# A nanobody against Rhodobacterales orotidine 5'-phosphate decarboxylase

Target sequence: MSRIAVGDICYNPTNGAFEARVDIDREGRTYRYPCSIPGTLMMDDATIRRSLTQQAQKMAGREGGLMSIR

Starting nanobody, numbered sequentially along its chain: QVQLVESVGGLVQPGDSLRLSCAASGPGVDSRSFAWFRQVPGKEREFVSHILRYGLAFYADSVEGRFTISRDSAKRTVYLQMNTLAPEDTAAYYCAAISRLGSQETLERYADSWGQGTLVTVSS

A model of the two together, with the target as the first chain:
């Protein structure tokens, strides 16, 4: 069972993006992902957190094959 | 393809500061993220810091609050400002160009270009 924690969210007006570290706990390890999603300050918090989480999960899915090799 | 040249390191005392630089050249350098790694002989190379294309920065827990990564896109140079240095920071420091984003824990696998390494020694 994976646990996901979204870190402090900052808006970067130069990029027009919300930025955060997203942590995914998987198989006893924590993996920390650098996430950035485009948006405006009109977006609600739930949408922002969901988008950041989805980006981290996409990166984690691509790493799954590499992380399974010992 | 991307070439990286690190500044000279040094021998310093505990509590001192030191700034490393990494000059980057070659195709695609402006679109890359960059990272610093360090290695003590006989140990695995460890992540120190990562800076994304537009300046978002991440740090290992052991250096957060003491080290600052930055980049100057006009000079195509990445910096590591190291404050409050301690003997445990003694290591060879390497800059790396990162080909794709991933977790901090697997980032080294995406490093496709490396600097030559520079030694930082903090006296005990």
């Amino acid at each position: 069972m994976s646990r996901i924690a979204v870190g402090d969210i900052c808006y970067n007006p130069t990029n027009g993006a919300f930025e955060a570290r997203v942590d995914i706990d998987r198989e006893g390890r924590t993996y920390r992902y650098p996430c950035s999603i485009p948006g405006t300050l009109m977006m609600d918090d739930a949408t922002i957190r969901r988008s950041l989480t989805q980006q981290a999960q996409k990166m984690a899915g691509r790493e799954g094959g590499l992380m399974s090799i010992r | 393809q991307v070439q990286l040249v690190e500044s000279v390191g040094g021998l310093v005392q505990p509590g001192d500061s030191l700034r490393l630089s990494c000059a980057a050249s070659g195709p695609g350098v402006d679109s890359r993220s960059f990272a610093w790694f360090r290695q003590v002989p006989g140990k695995e190379r460890e992540f120190v810091s990562h800076i994304l294309r537009y300046g978002l920065a991440f740090y290992a827990d052991s250096v957060e609050g003491r080290f600052t990564i930055s980049r100057d896109s006009a000079k195509r140079t990445v910096y590591l400002q190291m404050n409050t240095l301690a003997p445990e920071d003694t290591a060879a420091y390497y800059c790396a160009a990162i080909s794709r984003l991933g977790s901090q824990e697997t980032l080294e696998r995406y490093a496709d270009s490396w600097g030559q390494g520079t030694l930082v020694t903090v006296s005990s």

The structures and binding effects described here are computed, and however plausible, none has been measured.

## CDR3 and the target helix

The predicted outcome of the first candidate, T106V, is a large gain in binding. In CDR3, Thr106 hydrogen-bonds to the target's Glu63 and rests against Met67, whereas valine lies against Glu63 and Leu66. Exchanging a hydroxyl for a methyl may suit this partly nonpolar helical surface. The pose also shifts, bringing CDR2 against the target's Glu19 and Pro34 while CDR3 gives up some contact with Tyr31 and Arg32, so the benefit need not be local. This candidate becomes the parent, the design on which further replacements are made.

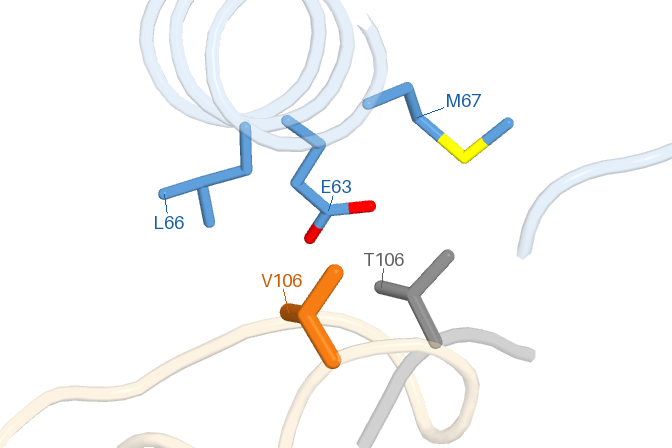
T106V beside the target's Glu63, Leu66 and Met67, with the old side chain gray, the new one orange and target residues blue. Dashes in these pictures mark polar contacts in a single prediction; the description keeps to bonds found in a majority of the models.

## CDR2 and the target strands

If L52V and G102S are applied together, binding is expected to go down. Leu52 in CDR2 meets the target's Glu19 and Pro34, which the shorter valine only grazes, and neighboring CDR2 contacts disappear. Ser102 in CDR3, like glycine, makes only faint contact. Lost reach at 52 is a possible cause, and the parent stands.

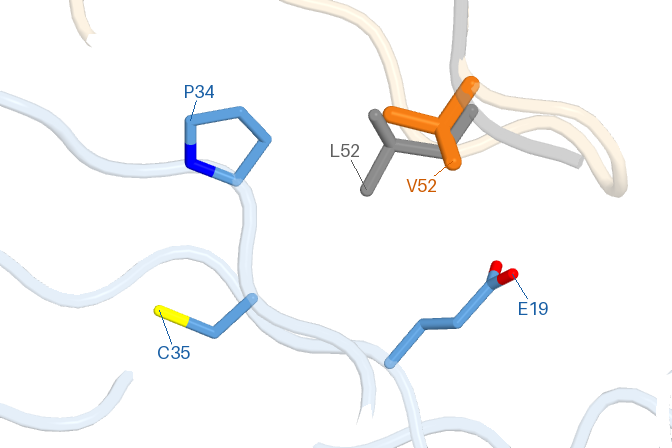
L52V with the target's Glu19, Pro34 and Cys35.

The pairing of L56F and F58E seems to diminish predicted affinity. Phe56 extends leucine's contacts with the target's Glu19 and Ala20 to Pro34, but loses a backbone hydrogen bond to Glu19. Phe58 had covered the target's Arg21, Tyr33 and Pro34; glutamate keeps only Pro34. Either added bulk at 56 or a charge in place of the ring could be responsible, and neither is retained.

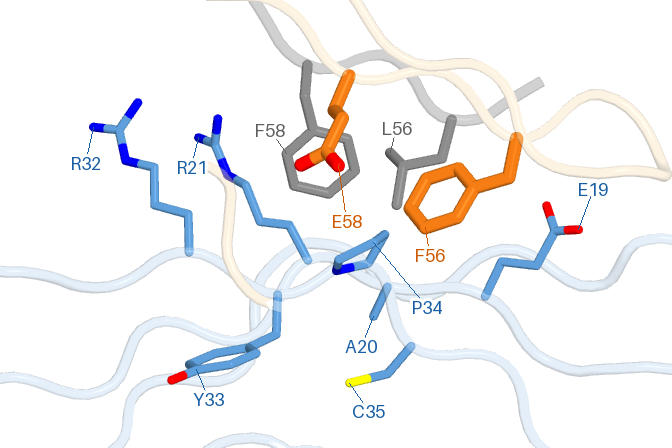
L56F and F58E with the target's Glu19 to Arg21 and Arg32 to Cys35.

With L56G and A57T, modelled affinity is improved. Glycine gives up leucine's hold on the target's Glu19 and Ala20, merely brushing Asn15 and Glu19, while Thr57 just reaches Glu19 where alanine had no steady contact. The pose shifts: the binder's Phe58 meets Ala20, its framework Asp61 forms a salt bridge with Arg21, and Ser103 regains Tyr31. Removing bulk may let the loop settle differently, although the two replacements cannot be separated. Both enter the parent.

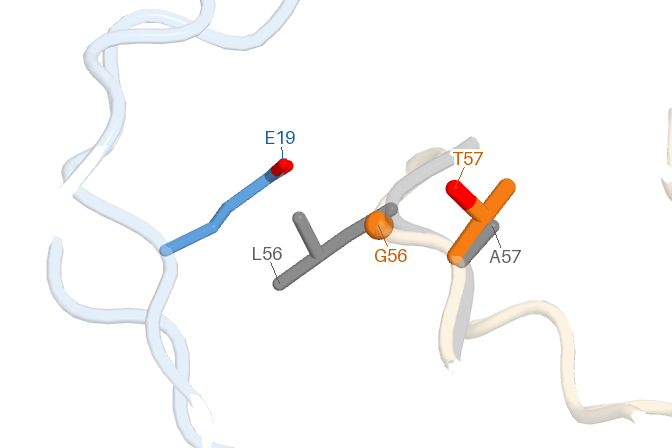
L56G and A57T near the target's Glu19, with the old binder laid onto the new pose.

## Contacts across CDR3 and CDR2

When it comes to R100H with S103R, predicted binding gets much worse. In the parent, Arg100 lies against the target's Arg62 despite their like charges. Ser103 fits against the target's Tyr31 and Tyr33 and bonds to Glu63 through both backbone and side chain. The candidate cannot be placed reliably, so its contacts are unknown, but a long arginine may not fit the serine's niche. The parent is kept.

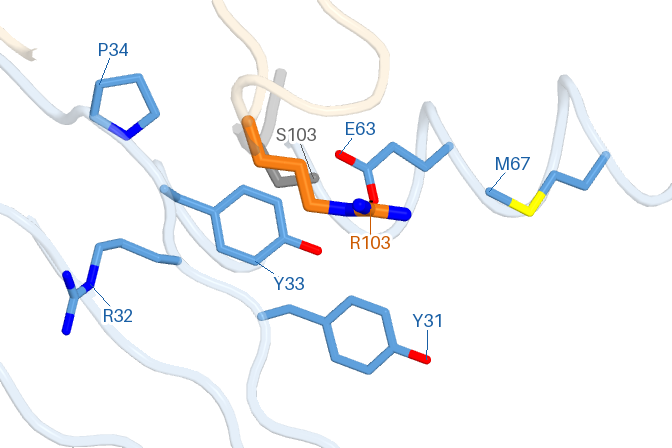
S103R among the target's Tyr31 to Pro34, Glu63 and Met67.

The computed outcome of L52F is a large loss of binding. Leu52 now only skims the target's Pro34 and Ser36. Phenylalanine sits more firmly against Pro34, and the binder's Tyr59 gains a backbone hydrogen bond to Arg21. These contacts do not explain the loss, though the ring may be awkward to accommodate. Leucine stays.

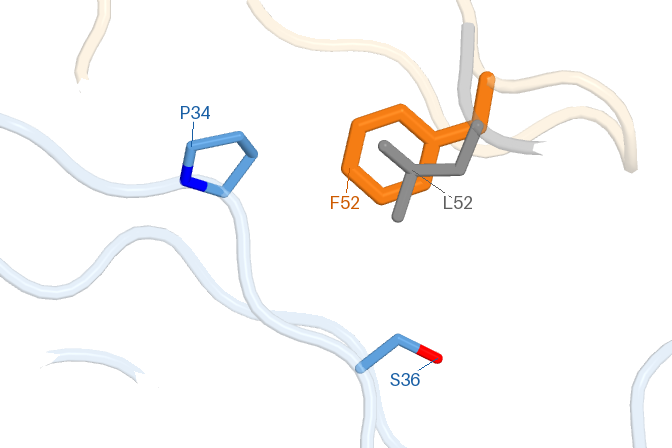
L52F beside the target's Pro34 and Ser36.

If F58W and R100Q are introduced, binding is predicted to fall. Tryptophan spreads beyond phenylalanine's partners, the target's Ala20 and Pro34, to Glu19, Arg21 and Cys35. Glutamine removes the like charge near the target's Arg62 but also most of the contact with it. Broader coverage and less repulsion thus bring no net benefit here, and the pair is dropped.

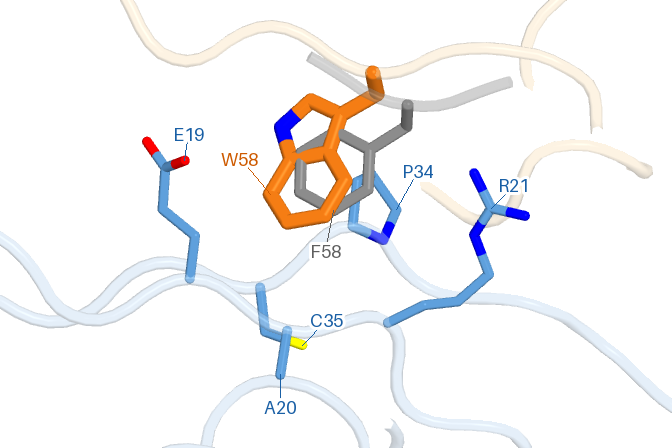
F58W with the target's Glu19 to Arg21, Pro34 and Cys35.

Combining F58Q and Q104V seems to diminish modelled affinity sharply, and no dependable arrangement of the complex emerges. A polar amide replaces the ring over the target's Ala20 and Pro34. Gln104 had lain along the target's Arg32, bonded backbone to backbone, and a branched valine might disturb that fit. The parent is unchanged.

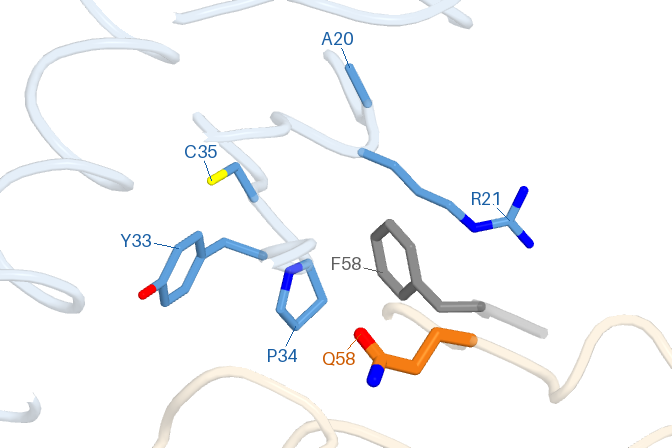
F58Q with the target's Ala20, Arg21 and Tyr33 to Cys35.

After R32K and G56V, predicted affinity is greatly reduced. The binder's own residue 32, in CDR1, makes no steady contact as arginine or lysine. Val56 presses against the target's Glu19 and Ser36, where glycine left room. This fits a preference for minimal bulk at 56, although an indirect CDR1 effect remains possible. Neither is kept.

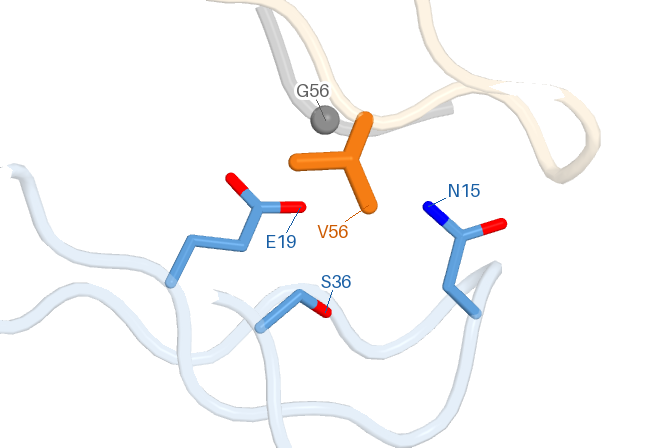
G56V near the target's Asn15, Glu19 and Ser36.

## The surface around the target's Pro34 and Ser36

When it comes to L101T, computed binding stays about where it was. Leu101 in CDR3 hardly reaches the target's Met59, while threonine nestles against both Met59 and Pro34. The closer contact brings no clear advantage, and the parent keeps leucine.

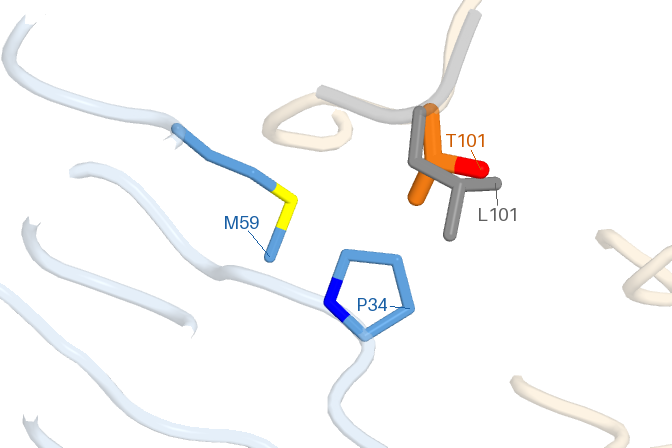
L101T with the target's Pro34 and Met59.

The predicted outcome of Y54W with F58L is a severe loss of binding. The parent's Tyr54 bonds through its backbone to the target's Asn15, and Phe58 covers Ala20 and Pro34. The candidate enlarges the first side chain and removes the ring from the second. Its placement is too uncertain to show which matters, and it is set aside.

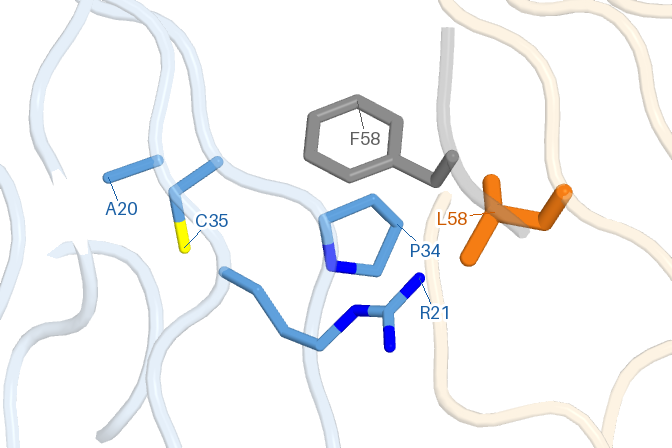
F58L with the target's Ala20, Arg21, Pro34 and Cys35.

If Y54N and L101T are applied together, binding is expected to go up. Asn54 preserves the backbone bond to the target's Asn15 and adds a hydrogen bond to Ser36, while Thr101 again meets Pro34 and Met59. Since L101T alone changes little, the gain probably owes most to asparagine, whose short amide suits a neighboring hydroxyl. Both replacements pass into the parent.

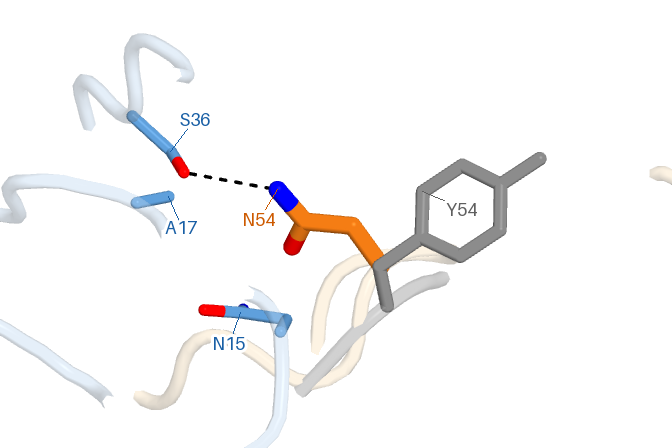
Y54N with the target's Asn15, Ala17 and Ser36.

## The helix at the target's Leu66 and the CDR2 face

Together, H50N and R109H seem to diminish predicted affinity greatly. The binder's His50 has only a glancing contact with the target's Pro34, while Arg109 lies against Leu66, near the like-charged Arg70. Shortening both side chains may remove useful support, but the model settles on no trustworthy complex in which to check. The parent stands.

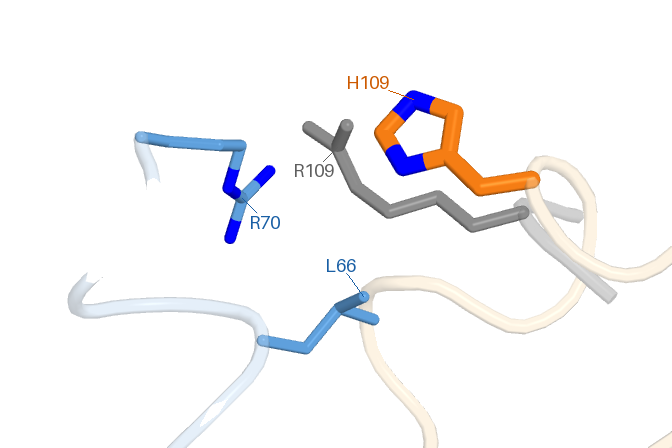
R109H near the target's Leu66 and Arg70, with the variant laid onto the earlier design's pose.

With F58L and Y110E, modelled affinity is much reduced, and the binder's position is again uncertain. Phe58 had covered the target's Ala20, Pro34 and Cys35, and Tyr110 had rested against Leu66. Both rings leave largely nonpolar surfaces, and glutamate is probably a poor partner for leucine. Neither replacement is carried forward.

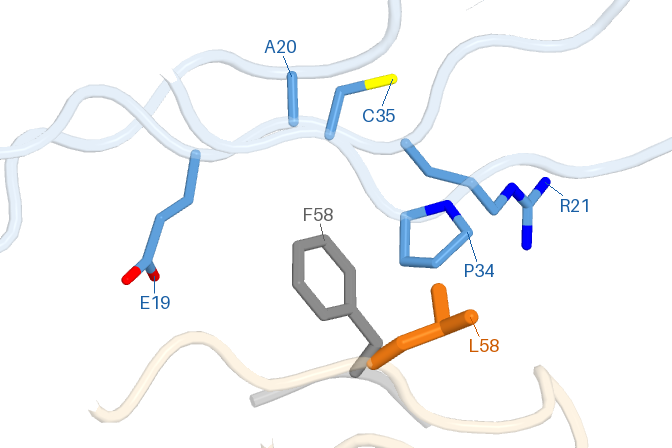
F58L with the target's Glu19 to Arg21, Pro34 and Cys35, the variant laid onto the earlier design's pose.

When it comes to N54D with Y110I, predicted binding gets far worse. Aspartate retains the hydrogen bond to the target's Ser36 but loses the backbone bond to Asn15, and isoleucine fails to keep tyrosine's contact with Leu66. The pose shifts, costing the binder's Thr101 its contact with Pro34 and Glu105 its salt bridge with Arg32. Either the new charge or the missing ring could be the cause, and both are discarded.

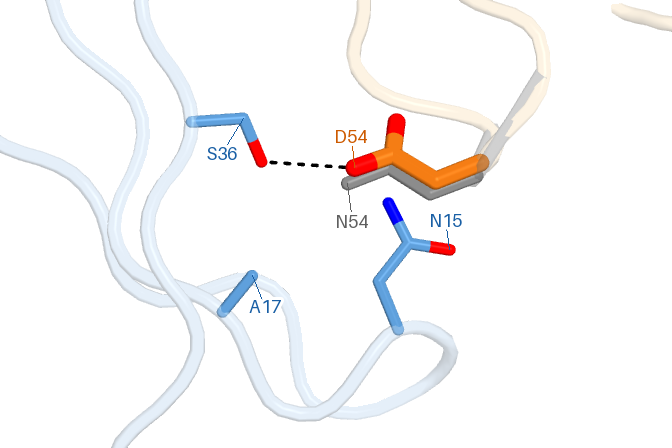
N54D with the target's Asn15, Ala17 and Ser36.

The computed outcome of G56Y is a large loss of binding. Where glycine scarcely meets the target's Asn15 and Glu19, tyrosine lies across Glu19, Pro34, Cys35 and Ser36 and hydrogen-bonds to the backbone of Ala20. That these extra contacts accompany a loss suggests the loop needs glycine's small size or backbone freedom. Gly56 stays.

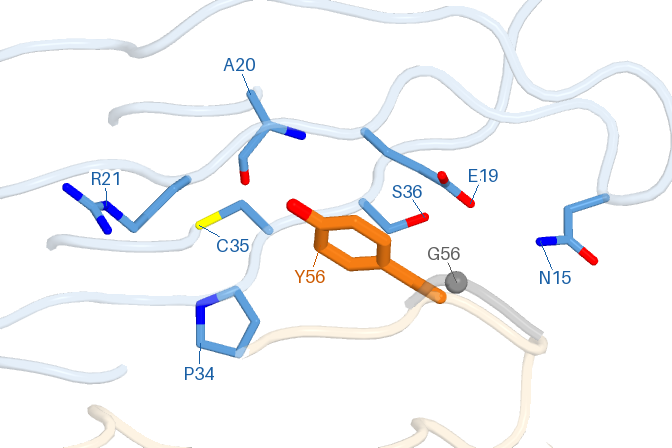
G56Y with the target's Asn15, Glu19 to Arg21 and Pro34 to Ser36.

If L52V is applied alone, binding is predicted to drop steeply. Valine loses leucine's light contact with the target's Pro34 and Ser36, and the binder's Phe58 comes away from Ala20. Since phenylalanine also fares badly here, leucine seems to provide the shape that supports neighboring residues. The parent is retained.

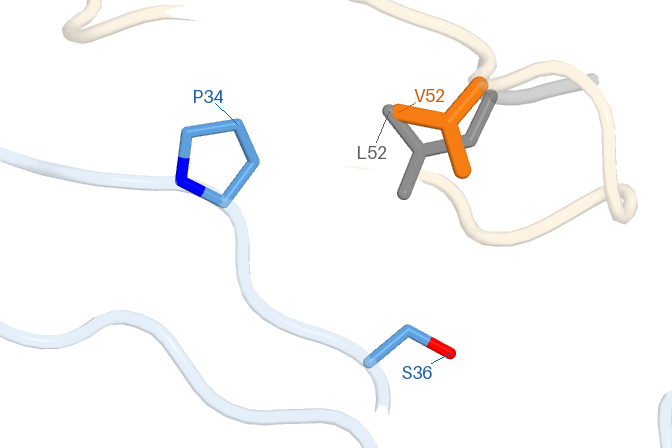
L52V beside the target's Pro34 and Ser36.

## What the target asks of a binder

The best design carries Y54N, L56G, A57T, L101T and T106V. It is predicted to bind far better than the starting nanobody, through a confidently modelled interface.

Final sequence: QVQLVESVGGLVQPGDSLRLSCAASGPGVDSRSFAWFRQVPGKEREFVSHILRNGGTFYADSVEGRFTISRDSAKRTVYLQMNTLAPEDTAAYYCAAISRTGSQEVLERYADSWGQGTLVTVSS

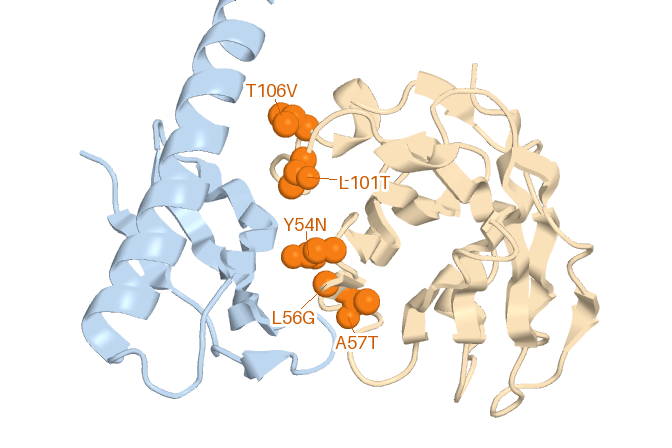
The whole final complex, with the target pale blue, the binder pale orange and side chains that differ from the start as orange spheres.

In CDR3, the predictions favor valine over threonine at 106, beside the target's Glu63. They also favor keeping the small, polar Ser103 against Tyr31, Tyr33 and Glu63, Gln104 and Glu105 along Arg32, Arg100 against Arg62, and Arg109 and Tyr110 over Leu66. That advice is less certain, because these residues change only in pairs or, for Glu105, not at all. Position 101 accepts leucine or threonine.

In CDR2, the predictions favor leucine at 52, a short neutral amide at 54 for the target's Ser36, glycine at 56 alongside Thr57, and phenylalanine at 58 over Ala20, Pro34 and Cys35. Every candidate that alters Phe58 fares worse, though always with a second replacement. Nearby, the binder's Asp61 supplies an acidic partner for Arg21.

The changes to avoid, on these predictions, are bulk at 56, a smaller or larger residue at 52, and loss of the rings at 58 and 110. Neither adding contacts nor removing a like charge is enough in itself to improve predicted binding to this surface.